# Binder changes against a Bacillales minor capsid protein

Target, the minor capsid protein from Bacillales: MRIKVEVQVNAKDIEKDVYKRIERAQFALDNQVLKDSNYFAPWDTQATIDSSFIHSKIGEGMLIWATPYARSIYFNPQRNFSKDKNPRASGLWFEVAKSKFLSDWVKVANAAAGWIK

Starting minibinder: DKALLQAALKYMAKRALRNFKAQAEASGFSEEEYEELARQWKRIIRVKDPKEMLRLFREFFENLQRSARENMRKNPNGEPLIVAYEFSFELFQ

The two are predicted to dock like this:
């Protein structure tokens, strides 16, 4: 009985360890993705940026910009955004961040999971 | 080895599906769009080859994200702006 319990616990522990590593990776990833996305968000949408820190589901892979104007600004990349406070301001700020940082995001996730080969 | 990979893929996909359902709801998916997603999900979870399952989940979530993004673009007065993503499938490369 003790040998069977050890074998079953070890197999179950391996699966749970993998799941915990995935959860750590997701948490680190989401923090980085939100930070990088907001790096490109226009400053004249500060309420929108602030709402993303309040409403996003860090650890769940879900970013939320919760203002009435977030969609209209996001999908209008030709809009003249004030660049006095953020010279990198653009619409589509998640898509812009993804285009520049996707490989870095994968590296952050792998490092947090702790299974870098 | 193969069984562990498939279990990890299903775990990640189940986690991601909850987020993408929220994105689908917020972006205004039709009943027909939901029914199509359910059919695709049921097909993918029955795939035996882990590499093929990984490919199909990537396509599924990419397509879902694209459709949700387009729905939000078409309804710019709605809220919130919501982005669900799934990059954890890249951990197995």
């Amino acid at each position: 009985m003790r040998i069977k319990v050890e074998v079953q616990v070890n197999a179950k522990d391996i699966e749970k360890d993998v799941y915990k590593r995935i959860e750590r990776a997701q948490f680190a990833l989401d923090n980085q993705v939100l930070k990088d996305s907001n790096y490109f968000a226009p400053w004249d949408t500060q309420a929108t940026i602030d709402s993303s820190f309040i409403h996003s589901k860090i650890g769940e892979g879900m970013l939320i910009w919760a203002t009435p104007y977030a969609r209209s600004i996001y999908f209008n990349p030709q809009r003249n955004f004030s660049k006095d406070k953020n010279p990198r301001a653009s619409g589509l700020w998640f898509e812009v961040a993804k285009s520049k940082f996707l490989s870095d995001w994968v590296k952050v996730a792998n490092a947090a999971a702790g299974w870098i080969k | 080895d193969k069984a562990l990979l498939q279990a990890a893929l299903k775990y990640m996909a189940k986690r991601a599906l909850r987020n993408f359902k929220a994105q689908a709801e917020a972006s205004g998916f039709s009943e027909e769009e939901y029914e199509e997603l359910a059919r695709q999900w049921k097909r993918i979870i029955r795939v035996k080859d882990p590499k093929e399952m990984l490919r199909l989940f990537r396509e599924f979530f990419e397509n879902l994200q694209r459709s949700a993004r387009e729905n939000m673009r078409k309804n710019p007065n709605g809220e919130p702006l919501i982005v669900a993503y799934e990059f954890s499938f890249e951990l197995f490369q």

All structures and outcomes here are computed predictions, not measurements.

## The strand and its flanking helices

Problem: Mutant 1 changes the binder's N to Q at position 19, R to K at 73, V to I at 83 and Y to F at 85. Binder Y85 packs on target L29 and V33 and hydrogen-bonds to D30. True or false: predicted binding weakens.

Solution: False; it barely shifts, so the start remains the parent sequence. F85 keeps most of the packing, suggesting the hydroxyl is dispensable.

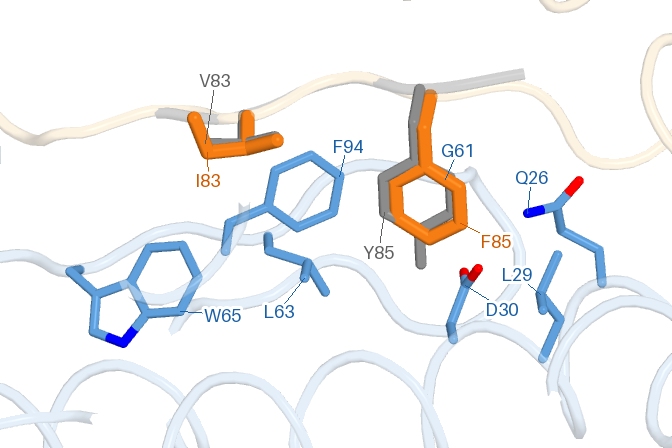
Changes at 85 and 83 near target L29, D30 and W65, with old side chains gray, new ones orange and target residues blue. Dashes in these pictures mark polar contacts in a single prediction; a bond that most other predictions lack is treated as absent in the text.

Problem: Mutant 2 has R to F at position 69, N to F at 75 and L to I at 81. R69 salt-bridges target E95; L81 lies against target W65. True or false: predicted binding changes very little.

Solution: True; the parent sequence stays. F69 adds packing on target Y74 and F94, perhaps offsetting the lost bridge.

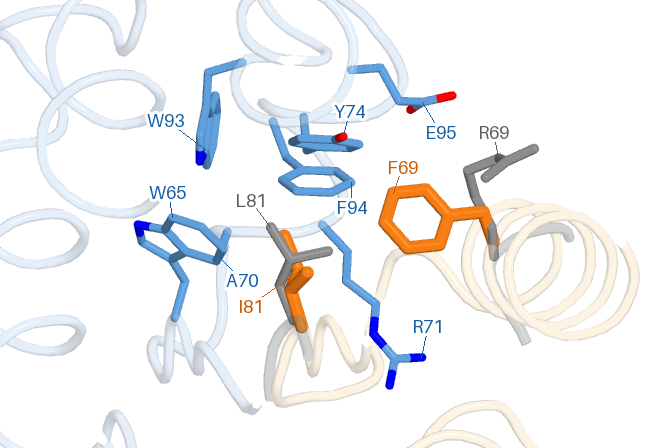
Changes at 81 and 69 near target W65 and E95.

Problem: Mutant 3 has M to W at position 12, R to P at 73 and E to R at 86. M12 touches target I22, and R73 target F75. True or false: predicted affinity rises.

Solution: False; it plummets. No reliable complex emerges, so contacts cannot explain why, though proline may disrupt helix 3.

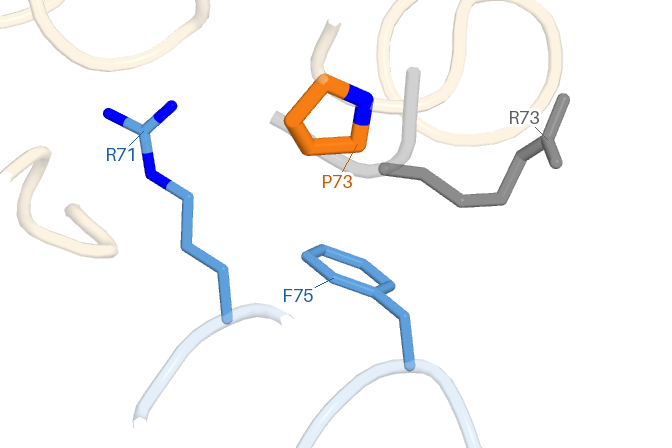
R to P at 73, overlaid on the parent pose near target R71 and F75.

Problem: Mutant 4 has M to I at position 12, P to N at 80 and V to L at 83. These touch target I22, A66 and W65, respectively. Is predicted binding increased, decreased or unchanged?

Solution: Decreased. All three keep those partners; packing lost elsewhere, including on target M62, may contribute.

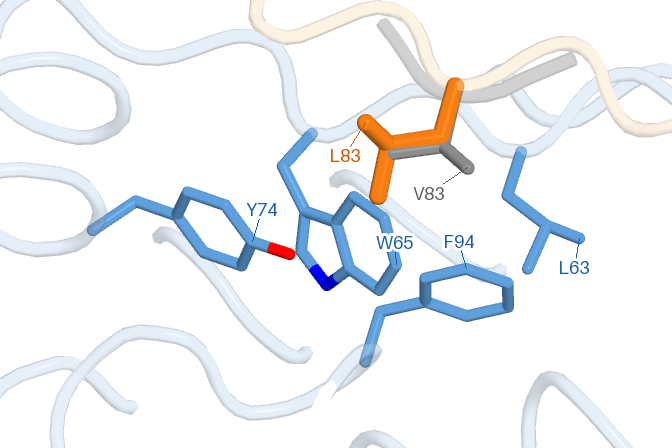
V to L at 83 near target W65 and F94.

Problem: Mutant 5 has L to N at position 4, A to G at 7, A to M at 26 and Y to D at 85. L4 touches target E15; Y85 covers target L29 and V33. Claim: predicted binding about equals the parent's. True or false?

Solution: False; it is worse. D85 gives up hydrophobic packing and sits near target D30, which probably repels it.

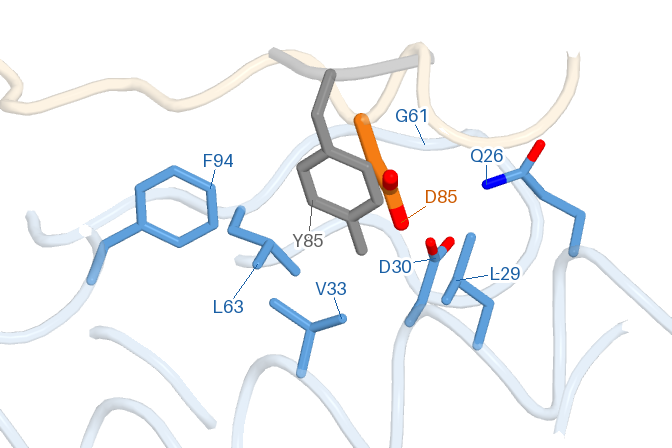
Y to D at 85 near target L29, D30 and V33.

Problem: Mutant 6 has Y to F at position 11, P to V at 80, V to L at 83 and L to M at 91. P80 touches target A66, and L91 target W115. What is the expected effect?

Solution: Binding is expected to improve, and this becomes the parent sequence. V80, with the backbone NH that proline lacks, takes over from L81 in pairing with target W65, suggesting a shifted strand register. M91 adds target A25 and K117. No change is isolated.

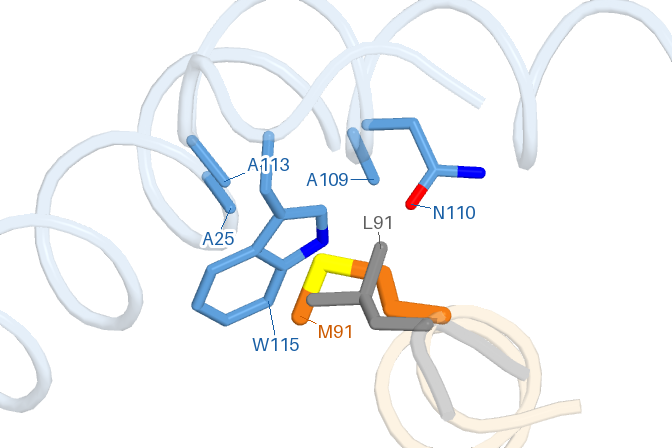
L to M at 91 near target A25 and W115.

## The loop and the helix contacts

Problem: Mutant 7 has L to I at position 4, G to D at 78 and F to K at 87. G78 bonds to the backbone of target P68 and R71; F87 packs among target L29, L102 and W105. True or false: predicted binding weakens.

Solution: True, greatly. The pose moves, D78 loses those bonds, and K87 brings a probably unwelcome positive charge near target K98.

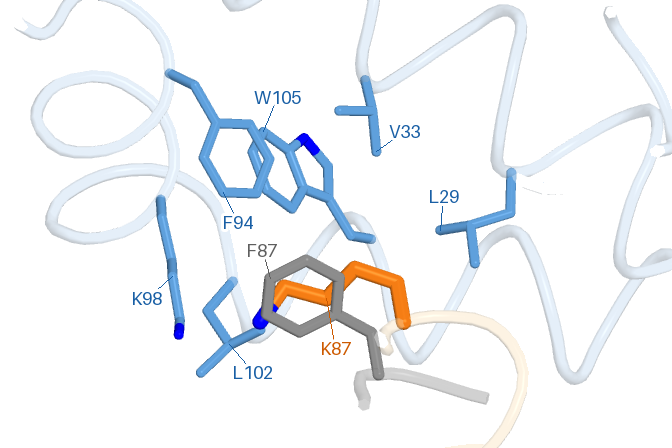
F to K at 87 near target K98 and W105.

Problem: Mutant 8 has A to T at position 8, E to R at 79, V to N at 80 and E to L at 90. V80 packs on target W65, A70 and Y74. True or false: predicted binding changes very little.

Solution: False; it deteriorates. N80 leaves that patch and binder L81 pairs with target W65 again, apparently reversing the register shift.

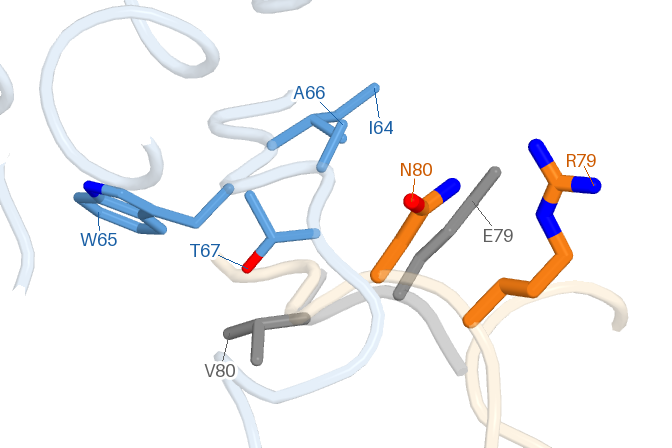
Changes at 80 and 79 near target W65 and A66, with the old binder overlaid on the new pose.

Problem: Mutant 9 has F to M at position 11, R to Q at 73 and L to F at 83. F11 spans target Y19, I22 and E23. True or false: predicted affinity rises.

Solution: False; it drops. M11 retains only target Y19, so a ring may cover this surface better.

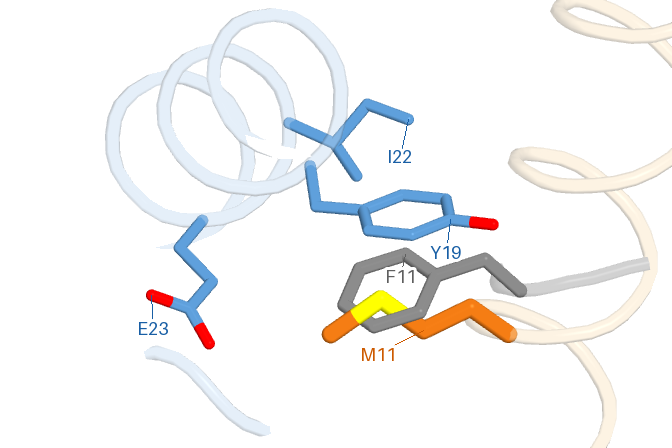
F to M at 11 near target Y19, I22 and E23.

Problem: Mutant 10 has A to V at position 7, N to Q at 19 and S to L at 88. A7 grazes target E15, while N19 and S88 hydrogen-bond to target E60 and Q26, respectively. Classify predicted binding as increased, decreased or unchanged.

Solution: Increased; this becomes the parent sequence. V7 packs on target E15 and V18, L88 on target A25, Q26 and L29, and binder K10 salt-bridges target E15. The added nonpolar contact plausibly outweighs the lost hydrogen bonds.

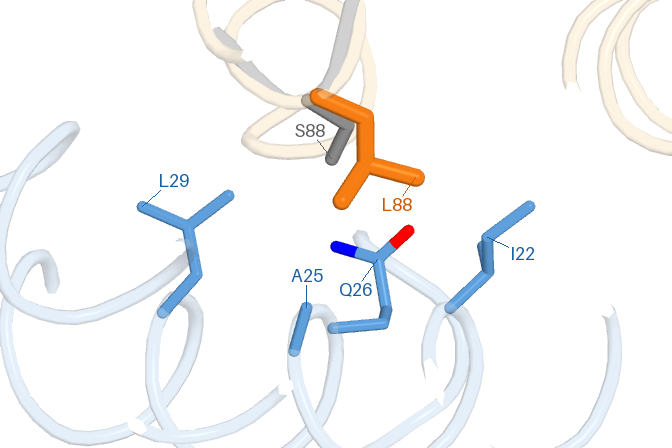
S to L at 88 near target A25, Q26 and L29.

Problem: Mutant 11 has A to T at position 26, G to F at 78, E to Q at 79 and M to L at 91. The first three bond through backbone to target R71; M91 reaches target A25 and K117. Claim: predicted binding about equals the parent's. True or false?

Solution: False; it is far worse. All those contacts vanish. The loop may need glycine's flexibility.

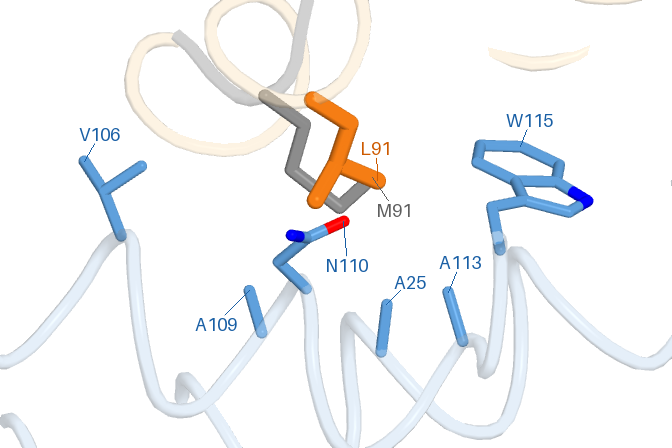
M to L at 91 near target A25 and W115.

Problem: Mutant 12 has A to Y at position 26, M to F at 72 and N to Y at 77. A26 bonds to target R71, M72 packs on it, and N77 brushes it. What effect is expected?

Solution: Binding is expected to diminish sharply. The rings find target I64, S72 and Y69, but position 26 loses its bond; their bulk may displace neighbors.

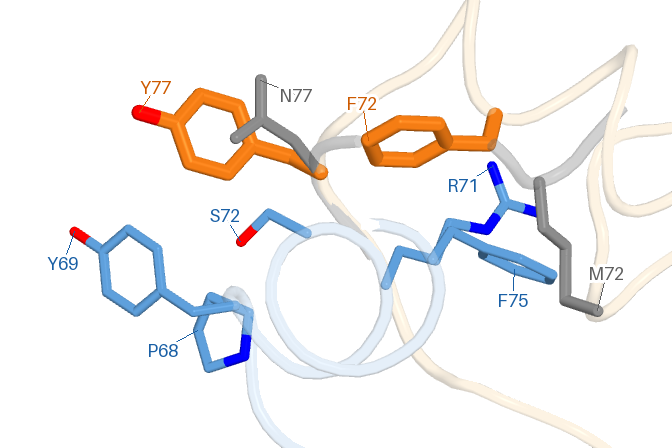
Changes at 72 and 77 near target Y69, R71 and F75.

## The hydrophobic patches and strand edge

Problem: Mutant 13 has M to V at position 72, L to P at 81 and F to I at 87. L81 rests on target M62 and I64; F87 reaches target K98 and L102. True or false: predicted binding weakens.

Solution: True. P81 hardly makes contact, and the smaller I87 misses both those partners, probably underfilling its site.

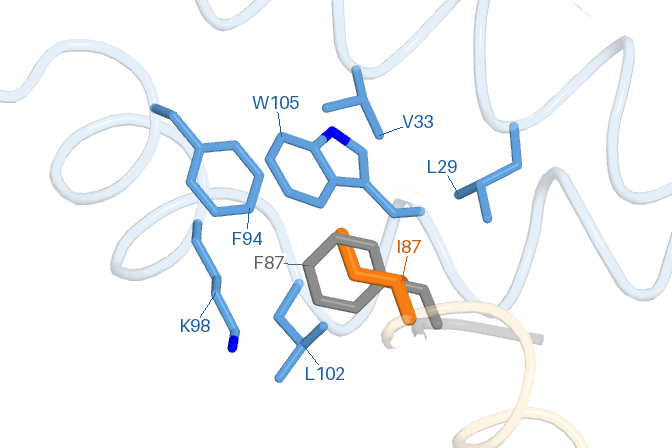
F to I at 87 near target K98, L102 and W105.

Problem: Mutant 14 has F to Y at position 11, E to P at 79, V to P at 80 and L to F at 88. V80 pairs with target W65; L88 touches target L29. True or false: predicted binding changes very little.

Solution: False; it deteriorates badly. Y11 bonds to target E23, but F88 loses target L29 and P80 cannot donate a backbone hydrogen bond, likely loosening the strand.

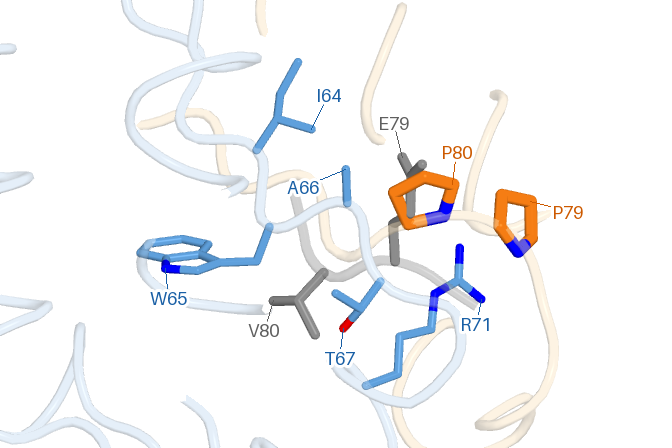
Changes at 80 and 79 near target W65 and R71, with the old binder overlaid on the new pose.

Problem: Mutant 15 has R to V at position 69, I to E at 82 and F to W at 87. R69 bridges to target E95, I82 pairs with target L63, and F87 packs on target W105. True or false: predicted affinity rises.

Solution: False; it falls. All three contacts go. E82 probably suits the nonpolar strand site poorly, and W87, perhaps too large, turns toward target A25 and Q26.

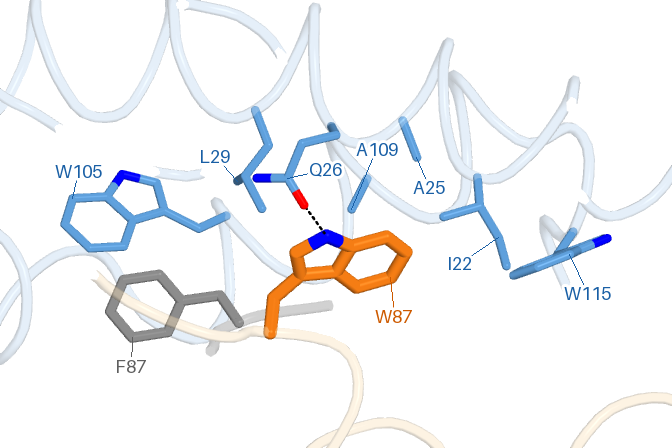
F to W at 87 near target A25, Q26 and W105.

Problem: Mutant 16 has M to A at position 72, R to E at 73, E to A at 79 and A to T at 84. M72 and R73 touch target F75; A84 pairs with target G61. Is predicted binding increased, decreased or unchanged?

Solution: Greatly decreased, although T84 bonds to target Q26 and D30. E73 disengages and binder R69 loses target E95, suggesting a loosened helix 3.

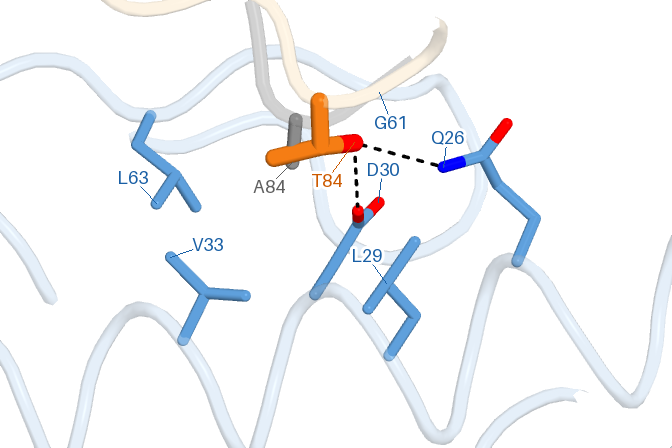
A to T at 84 near target Q26, D30 and G61.

Problem: Mutant 17 has F to Q at position 11, M to E at 72, E to R at 79 and I to V at 82. F11 covers target Y19, I22 and E23. Claim: predicted binding about equals the parent's. True or false?

Solution: False; it is worse. The other three keep their partners, but Q11 loses target I22 and E23, again suggesting a ring fits better.

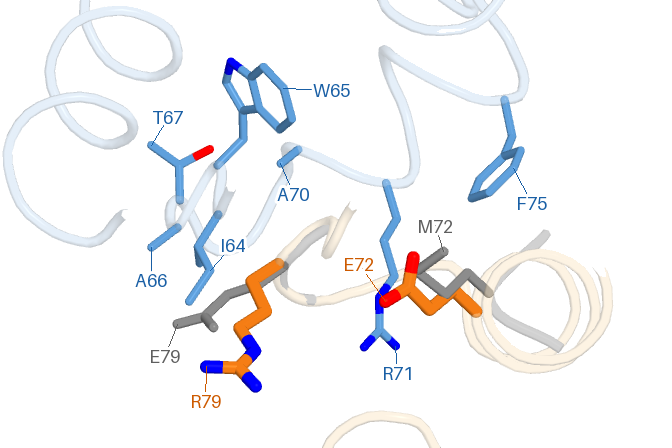
Changes at 79 and 72 near target A66, R71 and F75.

## What this target wants

The best design is mutant 10, which also carries mutant 6's changes and is predicted to bind far better than the start: DKALLQVALKFMAKRALRQFKAQAEASGFSEEEYEELARQWKRIIRVKDPKEMLRLFREFFENLQRSARENMRKNPNGEVLILAYEFLFEMFQ

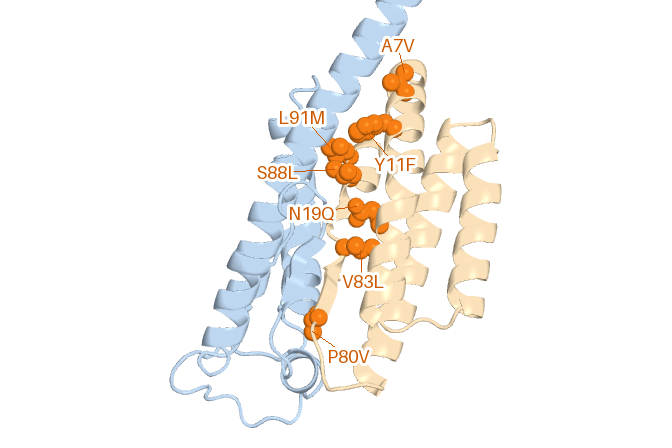
The final complex, target pale blue and binder pale orange, with changed side chains as orange spheres.

Changes come in groups, so single-position preferences are inferences. The predictions favor a binder strand pairing with the target's G61, L63 and W65, with nonpolar V80 and I82, and a loop whose G78 bonds to target R71.

On the binder's helices, they favor a ring at 11, phenylalanine at 87, and nonpolar V7, L88 and M91 against the target's helices and W115. Small A26, with M72 and R73 against target F75, accompanies the best results.

The predictions disfavor proline in the strand, bulkier residues at 26 or 78, lysine near target K98, acids near target D30 or at 82, and trading hydrophobic packing for polar side chains.